The target was a Secretion system C-terminal sorting domain-containing protein from unclassified Bacteroidota, possibly a single domain of it.

Target sequence: MIVHPNPASSMLFVKLPGGLNALEIRITDIMGKHIQTISPQAAFSELSFPIQLENGLYFIEALNKTSILARQKIMIVK

Starting antibody Fv, numbered sequentially along each chain: VH: EVKLVESGGGLVQPGGSLSLSCAASGFILGDTTLTWVRQPPGKALEWLALISTEYYEDTTEYSASVKGRFTISRDNSQSILYLQMNALRAEDSATYYCTRILQGFAGTDYWGQGTTLTVSS VL: DIQMTQSPASLSVSVGETVTITCRATKNIGNDLAWYQQKQGRSPQLLVYAASILADGVPSRFSGSGSGTQFSLRINSLQSEDFGNYYCQHGKKVPATFGGGTKLEIK

Computed backbone of the complex, before any changes:
Amino acid sequence: MIVHPNPASSMLFVKLPGGLNALEIRITDIMGKHIQTISPQAAFSELSFPIQLENGLYFIEALNKTSILARQKIMIVK
Amino acid sequence: EVKLVESGGGLVQPGGSLSLSCAASGFILGDTTLTWVRQPPGKALEWLALISTEYYEDTTEYSASVKGRFTISRDNSQSILYLQMNALRAEDSATYYCTRILQGFAGTDYWGQGTTLTVSS
Amino acid sequence: DIQMTQSPASLSVSVGETVTITCRATKNIGNDLAWYQQKQGRSPQLLVYAASILADGVPSRFSGSGSGTQFSLRINSLQSEDFGNYYCQHGKKVPATFGGGTKLEIK
Repeated sequence: MIVHPNPASSMLFVKLPGGLNALEIRITDIMGKHIQTISPQAAFSELSFPIQLENGLYFIEALNKTSILARQKIMIVK
Repeated sequence: EVKLVESGGGLVQPGGSLSLSCAASGFILGDTTLTWVRQPPGKALEWLALISTEYYEDTTEYSASVKGRFTISRDNSQSILYLQMNALRAEDSATYYCTRILQGFAGTDYWGQGTTLTVSS
Repeated sequence: DIQMTQSPASLSVSVGETVTITCRATKNIGNDLAWYQQKQGRSPQLLVYAASILADGVPSRFSGSGSGTQFSLRINSLQSEDFGNYYCQHGKKVPATFGGGTKLEIK
């Protein structure tokens, strides 16, 4: 999984490897606190969405029904 | 039974260094977020540093008062949390606590007994 | 950073009275607030988390309330073992700062 830009400010773009279908994209802080959740309507190879996050470190997680498919640390700098 | 036991406090001159240890038992250290908190004599609690779970890549954060001078780390196989303190100042004199964060927010459900650092010339 | 302002700084009351301690955040922290009790010579102990949920083993005479930027800890029917220092802490973001504390003294 590729999440860009990194650092990010107002938008994120999430690219999944072929054959992976995420039901949910989750943003957490470094303590695991859920900050934002995106539930795409259909399978995607790349998804974009707006963010309104404080400066700092976060994790982007791609999930199916019960499993974490991928995870990436990102930095928010506004 | 969850236990946290700090050690390594003592008397240090200004500009000196000291390493604190926190022995943890009754839980898997790498599955928890841990912090260091200090309290100068007769004063309020001050949050210092955090290390996240192994799942979140042992990510560290520091208060502005100690960033660049203090380093939080841990050895998950030995269940020991560390605080390396460099460039010590008189205002670093305090009792130091290691703490475990309660899941779901930054509140702490377990505290060690504390270890005392005195920085004096 | 989010600052926590705690009041009063100290309070002297009699056993059996009701006490309210307040904590104010400089930014909205939702319910990400904890309260601690620290008896003299001891480590702090968690009383309340998520602004209003009592930690295990805490007597029901303690209660927390509030959300957003204003929070309160209430102690009904004060007991002699309740004297000491009380601290609030937010968990909204790093650094997770503490309030300045409230010293509760029994008359």

All structures and outcomes here were predicted by computation, and none was tested experimentally.

Light-chain p.Ala55Glu appeared detrimental to predicted binding. The position lay in CDR-L2, and neither the alanine nor the glutamate made steady contact with the target. The mutation added a negative charge with no partner across the interface, but the contacts did not explain the loss. The starting design remained the incumbent, the best design so far.

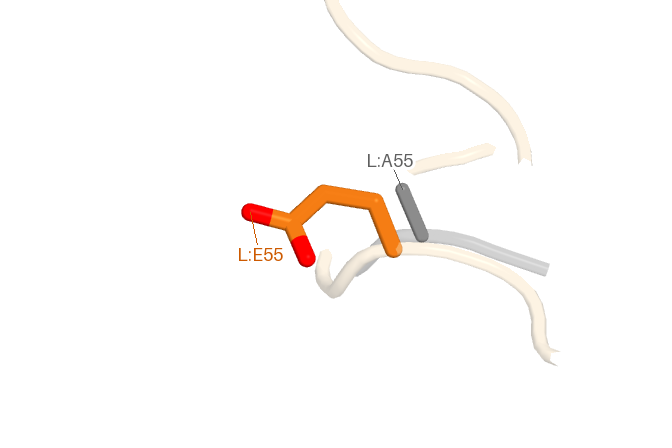
Light-chain p.Ala55Glu, with no target residue near enough to draw; in the close-ups, old side chains are gray, new ones orange and target residues blue. In every panel, a dashed line is a polar contact in that particular model; a bond that most other predictions lack is treated as absent in the text.

Grafting heavy-chain p.Gly104Arg onto the incumbent left its modelled grip on the target about the same. This CDR-H3 position had no stable target contact as glycine and gained none as arginine. The loop seemed to tolerate a long, charged side chain without making use of it, and the mutation was not kept.

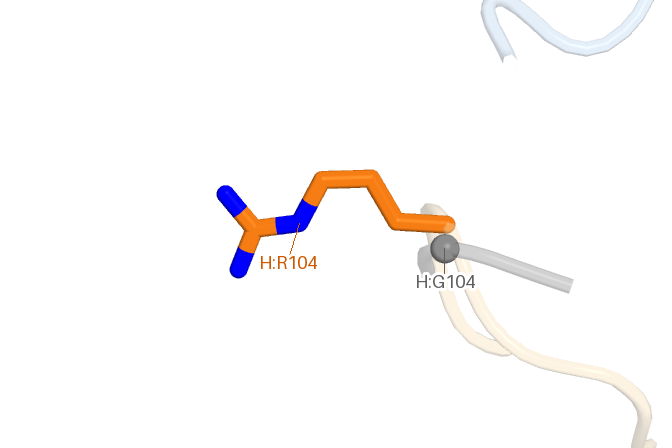
Heavy-chain p.Gly104Arg, with no target residue close enough to be shown.

In the design with heavy-chain p.Leu50Arg + p.Tyr56Ile and light-chain p.Lys92Arg, predicted binding was far weaker than in the incumbent. The complex could not be modelled with confidence, so only the old contacts offered clues. In CDR-H2, Leu50 had packed against the target's Ile30 and Met31, a nonpolar patch likely to suit arginine poorly. Heavy-chain Tyr56 had rested on target Gly32, Phe59 and Arg71 and hydrogen-bonded to Glu61, whereas isoleucine has neither ring nor hydroxyl. Light-chain Lys92, in CDR-L3, had only grazed target Lys33. The blame could not be assigned to one mutation, and all were dropped.

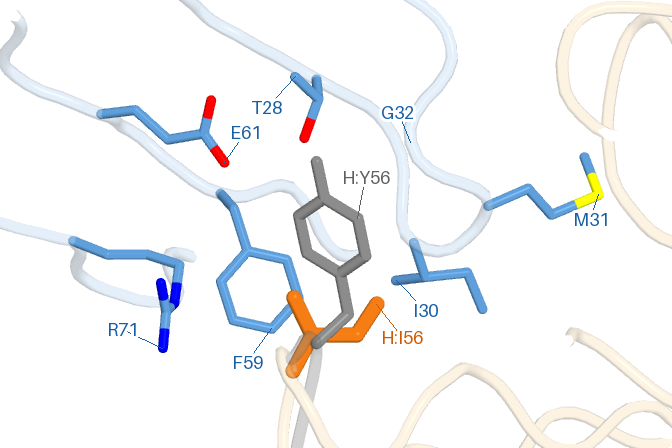
Heavy-chain p.Tyr56Ile, overlaid on the incumbent's pose, among target residues including Gly32, Phe59, Glu61 and Arg71.

Next came heavy-chain p.Tyr55Trp. It was predicted to hurt binding. In CDR-H2, Tyr55 had hydrogen-bonded to target Glu61 and Arg71 and packed against both, as well as Ile68. Tryptophan kept the packing on Ile68 and Arg71 and a backbone hydrogen bond to Arg71, but lost the rest.

Other contacts shifted too. Heavy-chain Tyr56 left target Gly32 and heavy-chain Glu57 left target Phe59, while heavy-chain Thr33, Gly104 and Ala106 picked up target Met31, His34 and Lys33, respectively. The larger ring may have nudged the binder into a poorer fit, and the incumbent stood.

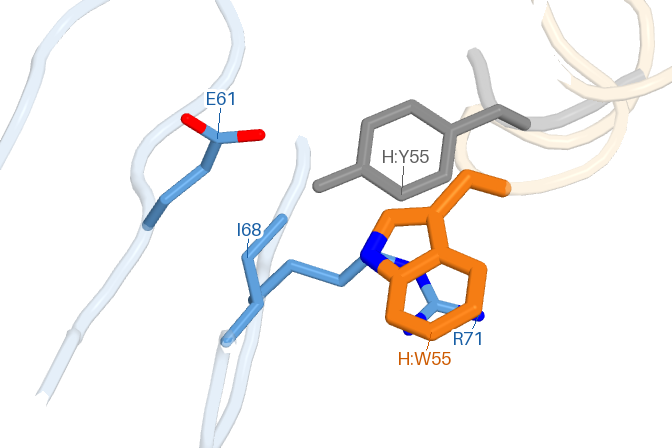
Heavy-chain p.Tyr55Trp beside target Glu61, Ile68 and Arg71.

The thing to know about heavy-chain p.Tyr55Pro + p.Tyr56Arg with light-chain p.Lys93Gly was that the combination greatly weakened the predicted interaction. No reliable placement on the target emerged. Proline lacks an amide hydrogen and restricts the backbone, which could have disturbed the backbone hydrogen bond from position 55 to target Arg71. Arginine at 56 replaced an aromatic ring with a positive charge near that same target arginine. Light-chain Lys93, in CDR-L3, had been only in marginal contact with target Glu54. These effects could not be separated, and nothing was retained.

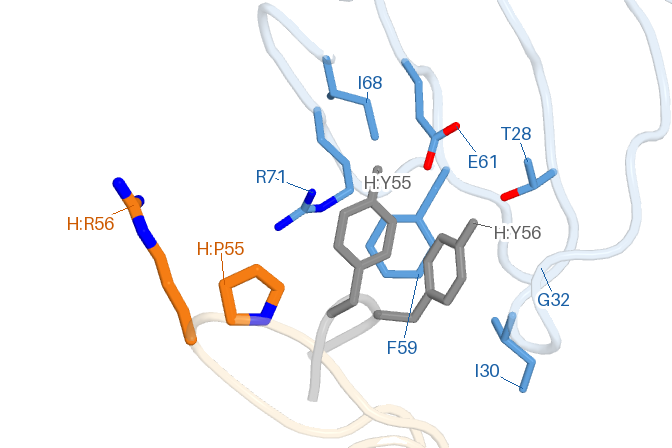
Heavy-chain p.Tyr55Pro + p.Tyr56Arg, placed on the incumbent's pose, near target Phe59, Glu61, Ile68 and Arg71.

With heavy-chain p.Ile101Leu + p.Gly104Arg and light-chain p.Val94Leu, the design was expected to bind more tightly than the incumbent. In CDR-H3, Ile101 had just brushed target Met31, and leucine now packed against it. In CDR-L3, Val94 had made no steady contact, whereas the longer leucine reached target Ile30 and Met31. Heavy-chain Arg104 again found no partner.

Since the arginine had been neutral alone, better burial of the target's hydrophobic loop by the leucines was the likeliest explanation, although neither was tried separately. This design became the incumbent, carrying all three mutations forward.

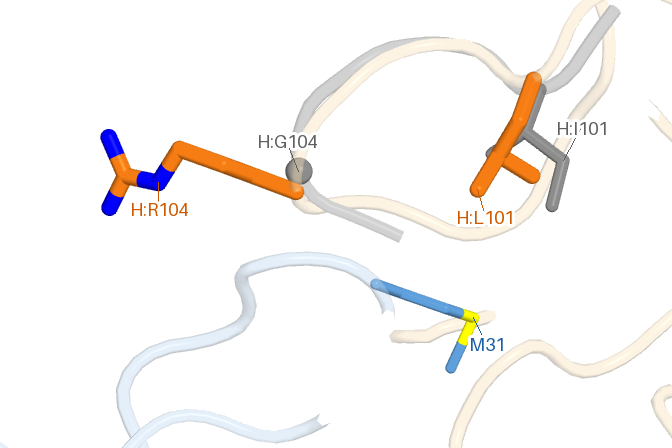
Heavy-chain p.Ile101Leu + p.Gly104Arg, with target Met31.

Heavy-chain p.Tyr55Trp + p.Tyr56His with light-chain p.Asp32Tyr appeared highly detrimental to predicted binding. The model gave no trustworthy arrangement of the complex. Tryptophan at 55 had already fared poorly, and histidine at 56 offered a smaller ring that might not span target Phe59 and Glu61 as tyrosine had. In CDR-L1, Asp32 had formed a salt bridge with target Lys33, which an uncharged tyrosine could not replace. Any of these could have contributed, and the design was set aside.

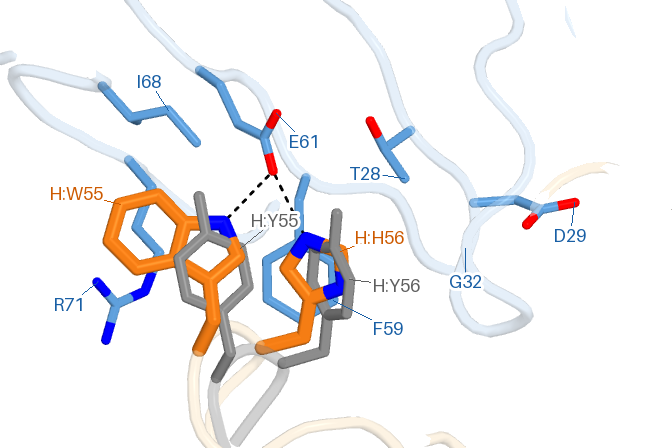
Heavy-chain p.Tyr55Trp + p.Tyr56His near target Gly32, Phe59, Glu61, Ile68 and Arg71.

Grafting heavy-chain p.Ser52Phe + p.Tyr55Phe + p.Tyr56Trp onto the incumbent loosened its modelled grip drastically. The binder's position became uncertain. Ser52, also in CDR-H2, had sat at the edge of contact with target Ile30, where a phenyl ring may have lacked room. Both tyrosines lost the hydroxyls suited to hydrogen bonding with target Glu61, and position 56 grew bulkier. Keeping those positions aromatic was not enough in this combination, which was discarded.

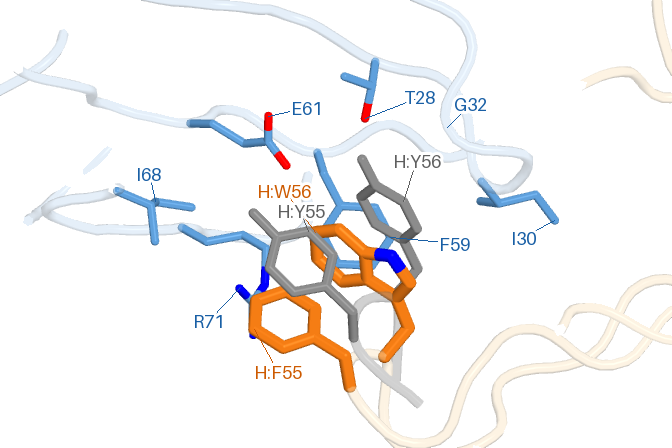
Heavy-chain p.Tyr55Phe + p.Tyr56Trp, superimposed on the incumbent's pose, with target residues including Phe59, Glu61, Ile68 and Arg71.

In the heavy-chain p.Tyr55Trp design, this time built on the incumbent with the new leucines, computed binding was weaker. Tryptophan hydrogen-bonded to target Glu61 and packed on Ile68 and Arg71. It lost the packing on Glu61 and its hydrogen bonding to Arg71, including that through the backbone. Having now fared worse on two backgrounds with different contacts, the indole ring seemed too bulky for the site, and it was again left out.

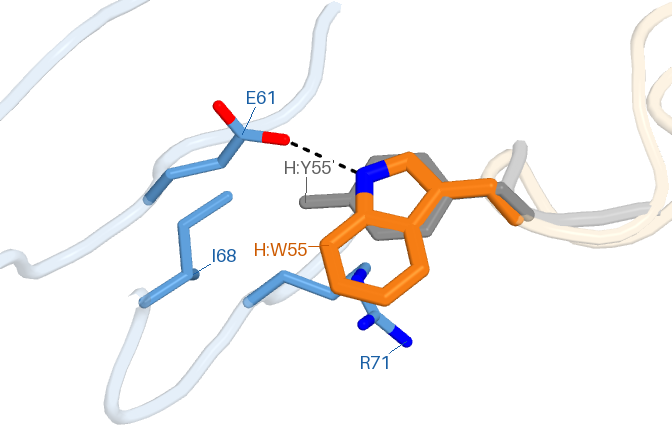
Heavy-chain p.Tyr55Trp with target Glu61, Ile68 and Arg71.

The following design carried heavy-chain p.Glu57Asp. It hurt predicted binding. In CDR-H2, Glu57 had packed against target Phe59 and Lys73 and formed a salt bridge with the lysine. Aspartate, one methylene shorter, still touched Phe59 but paired with target Arg71 instead, and heavy-chain Tyr55 lost a hydrogen bond to that arginine. The charge was conserved, so the reach to Lys73 was probably what mattered. Glutamate stayed.

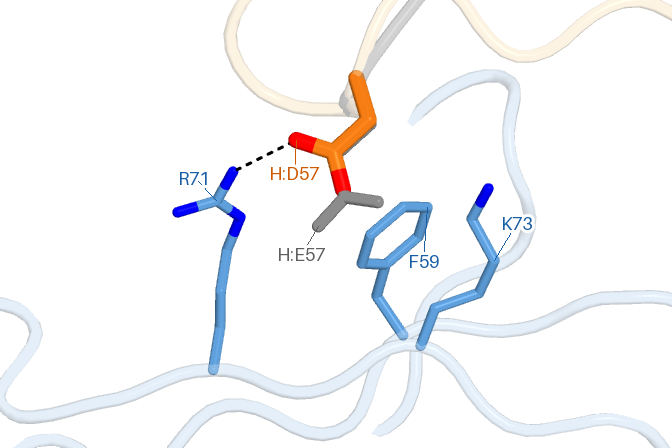
Heavy-chain p.Glu57Asp near target Phe59, Arg71 and Lys73.

Light-chain p.Gly91Asp, for its part, left the predicted interaction essentially alone. This CDR-L3 position kept its backbone hydrogen bond to target Lys33, and the aspartate added a salt bridge to the same residue. That lysine had already been paired with light-chain Asp32, so another acid may have gained little beyond the cost of shedding its water. The incumbent was unchanged.

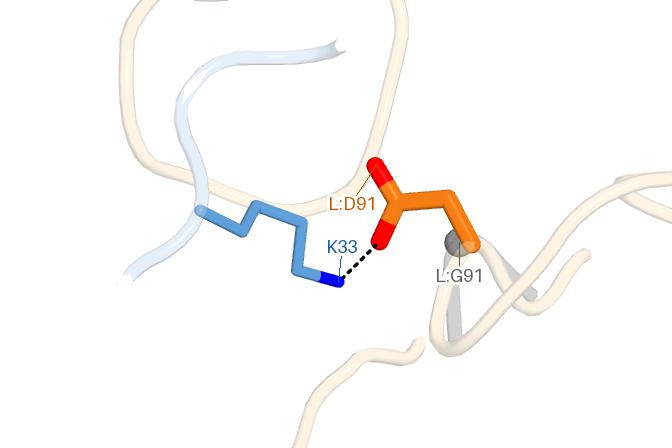
Light-chain p.Gly91Asp next to target Lys33.

A design with heavy-chain p.Tyr56Thr + p.Leu101Phe and light-chain p.Gly91Ala was expected to bind far more weakly than the incumbent. It did not settle into a dependable pose. Threonine was probably too short to reproduce the packing of Tyr56 on target Gly32 and Phe59 or its hydrogen bond to Glu61. Phenylalanine at 101 might have crowded target Met31. Alanine at light-chain 91 seemed the least likely cause, since aspartate had been tolerated there. None of these was carried on.

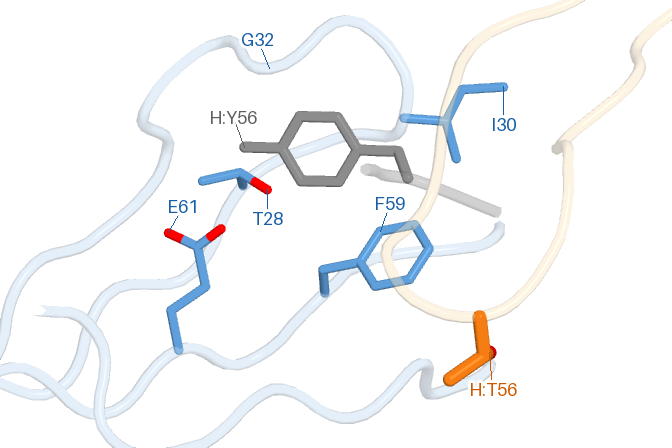
Heavy-chain p.Tyr56Thr, laid over the incumbent's pose, with target residues including Gly32, Phe59 and Glu61.

Heavy-chain p.Ser52Tyr + p.Glu57Tyr with light-chain p.Gly91Ser appeared severely detrimental to modelled binding. Here too the complex was too uncertain to read new contacts from. A large ring had again replaced the small serine beside target Ile30, and tyrosine at 57 removed the charge that had paired with target Lys73. Serine at light-chain 91 could in principle have preserved the backbone bond to target Lys33. The heavy-chain mutations were thus the more plausible causes, though none was isolated, and the incumbent was kept.

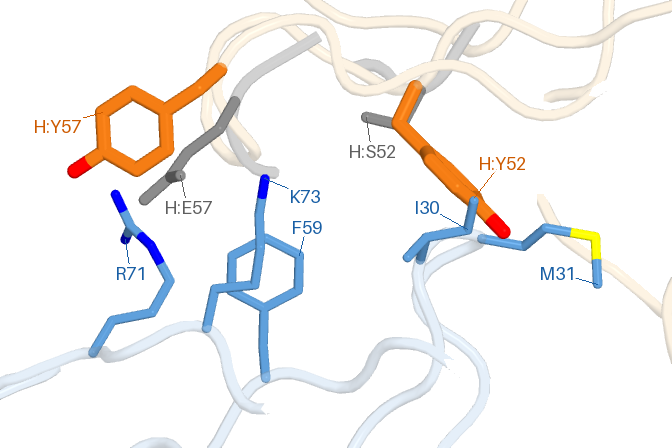
Heavy-chain p.Ser52Tyr + p.Glu57Tyr, set onto the incumbent's pose, near target Ile30, Met31, Phe59, Arg71 and Lys73.

Grafting heavy-chain p.Tyr55Asp onto the incumbent improved its predicted grip on the target. Aspartate gave up the tyrosine's side-chain hydrogen bonds to target Glu61 and Arg71 and all its packing, including that on Ile68. Only the backbone hydrogen bond to Arg71 remained, so the contacts did not account for the gain. Taken with the tryptophan results, it suggested that a smaller side chain let CDR-H2 sit more comfortably against the target's strands. This design became the incumbent.

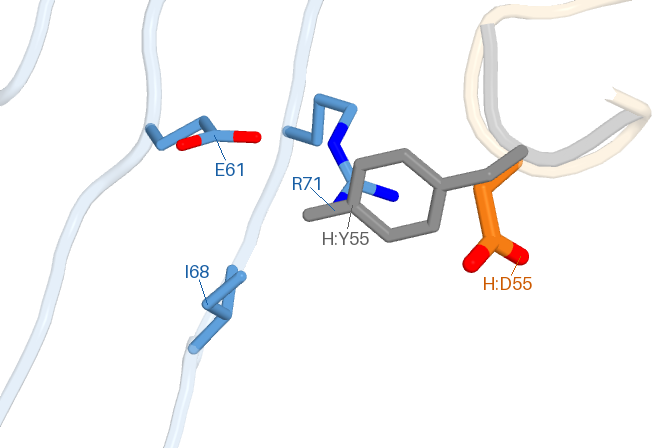
Heavy-chain p.Tyr55Asp beside target Glu61, Ile68 and Arg71.

In the design with heavy-chain p.Thr33Ile + p.Phe105Ile and light-chain p.Gly91Thr, predicted binding was stronger than in the incumbent. Thr33, in CDR-H1, had lacked a steady contact, while isoleucine packed on target Met31 and added nonpolar surface around it. Position 105, in CDR-H3, had no lasting target contact before or after, and light-chain Thr91 kept the backbone hydrogen bond to target Lys33. Heavy-chain Ser52 also gained a hydrogen bond to the backbone of target Ile30.

A closer fit around the target's hydrophobic loop was a reasonable reading, but no single mutation could be credited. All three passed into the new incumbent.

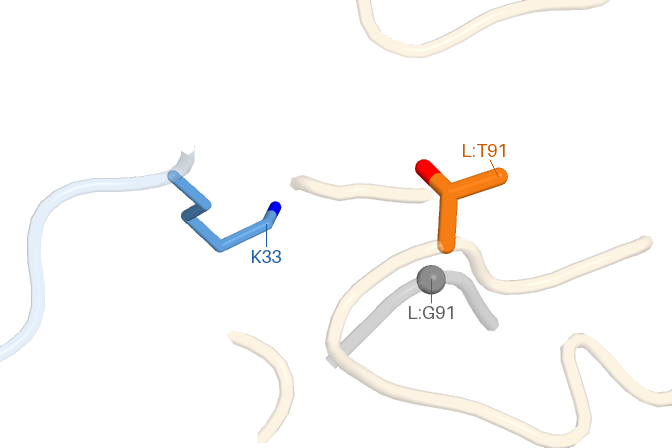
Light-chain p.Gly91Thr with target Lys33.

Then came heavy-chain p.Tyr56Asp. It badly hurt predicted binding, leaving no credible model of the complex. The tyrosine had packed on target Gly32, Phe59 and Arg71 and hydrogen-bonded to Glu61. Aspartate removed the ring and would have brought a negative charge near that glutamate. The very substitution that had helped at position 55 was therefore costly one residue along. As a lone mutation, it also supported the idea that losing Tyr56 had contributed to the earlier large losses. The tyrosine was retained.

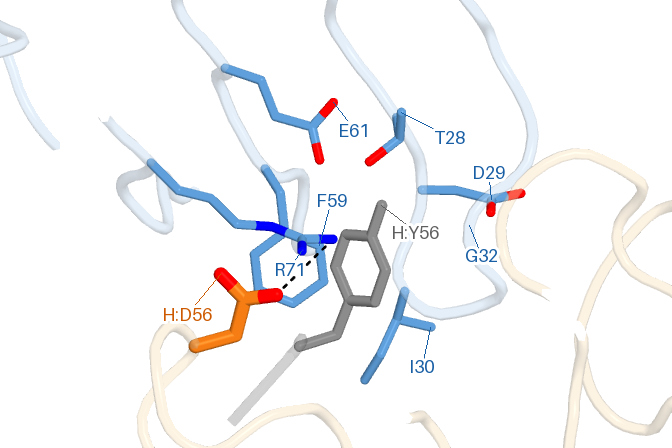
Heavy-chain p.Tyr56Asp among target residues including Gly32, Phe59, Glu61 and Arg71.

What stood out about heavy-chain p.Asp55Ala was that it left the modelled interaction much as it was. Alanine made the same backbone hydrogen bond to target Arg71. The carboxylate thus seemed dispensable, and the earlier gain at this position was more likely due to removing bulk than to adding charge. The incumbent kept its aspartate.

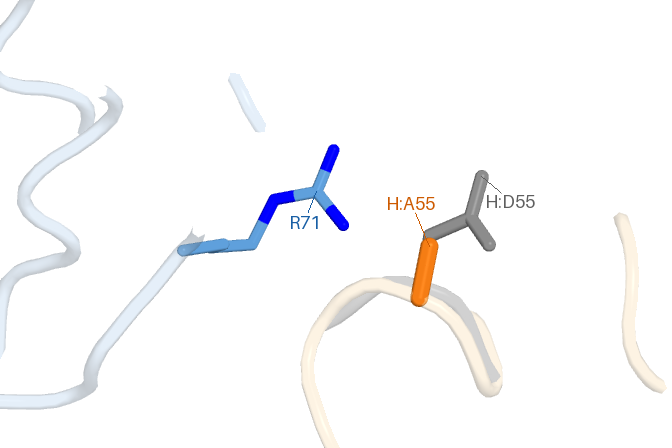
Heavy-chain p.Asp55Ala next to target Arg71.

With heavy-chain p.Ile33Thr + p.Ser52Val and light-chain p.Leu94Phe, the design was expected to bind more weakly than the incumbent. Heavy-chain Thr33 still touched target Met31, and light-chain Phe94 still packed on Ile30 and Met31. Valine at heavy-chain 52 packed on the same pair but, having no hydroxyl, lost the serine's hydrogen bond to the Ile30 backbone.

Elsewhere in the heavy chain, Tyr56 gained contact with target Ile30 and Met31, and framework Glu61 with Ile30. Meanwhile, Leu50 lost target Met31, and Glu57 and Thr59 stopped packing on target Lys73. The added bulk may have shifted the binder at the expense of better contacts, though the mutations were not separated. They were not adopted.

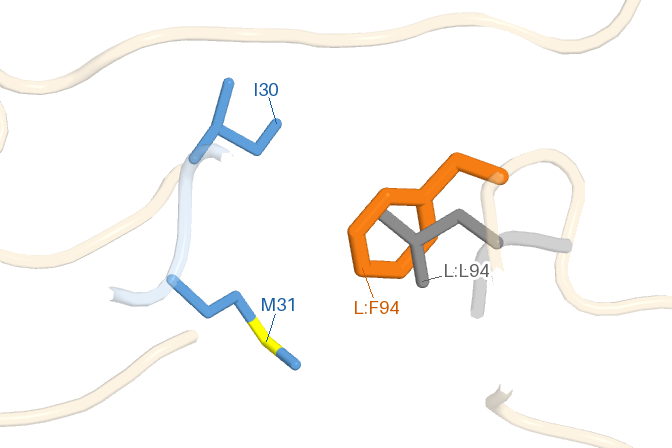
Light-chain p.Leu94Phe against target Ile30 and Met31.

The best design overall was therefore the incumbent, which carried heavy-chain p.Thr33Ile + p.Tyr55Asp + p.Ile101Leu + p.Gly104Arg + p.Phe105Ile and light-chain p.Gly91Thr + p.Val94Leu. It was predicted to bind far better than the starting design, and its interface was modelled with confidence.

Final sequence: VH: EVKLVESGGGLVQPGGSLSLSCAASGFILGDTILTWVRQPPGKALEWLALISTEDYEDTTEYSASVKGRFTISRDNSQSILYLQMNALRAEDSATYYCTRLLQRIAGTDYWGQGTTLTVSS VL: DIQMTQSPASLSVSVGETVTITCRATKNIGNDLAWYQQKQGRSPQLLVYAASILADGVPSRFSGSGSGTQFSLRINSLQSEDFGNYYCQHTKKLPATFGGGTKLEIK

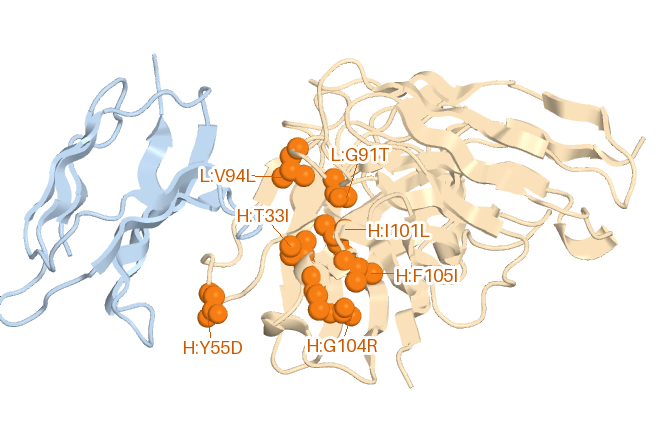
The whole final complex, with the target in pale blue, the binder in pale orange and the side chains that differ from the start as orange spheres.

On the target's strands, the predictions favored a binder anchored by CDR-H2. Heavy-chain position 56 needed tyrosine, with its ring on target Phe59, Arg71 and nearby Gly32 and its hydroxyl toward Glu61. Position 57 did best with glutamate, long enough to reach target Lys73, which heavy-chain Thr59 also hydrogen-bonded. Position 55 held target Arg71 through the backbone and preferred a small residue such as aspartate or alanine.

Around the target's Ile30 and Met31 loop, the predictions favored medium-sized aliphatic side chains: heavy-chain Ile33 and Leu50 and light-chain Leu94. Heavy-chain Leu101 had arrived with an improvement, although its packing on Met31 was not among the final contacts. Polar heavy-chain Ser52 and Gln103 hydrogen-bonded to that loop's backbone. The light chain supplied complementary charges, Asp32 for target Lys33 and Lys93 for target Glu54, along with a backbone hydrogen bond from position 91 to Lys33.

In the heavy chain, the predictions argued against replacing Tyr56, shortening Glu57 or putting tryptophan at 55 and, less certainly, against enlarging Ser52. Extra charges at light-chain 55 and 91 or heavy-chain 104 brought no predicted benefit on their own. The fit around the target's hydrophobic loop and strands seemed to matter more than the sheer number of contacts.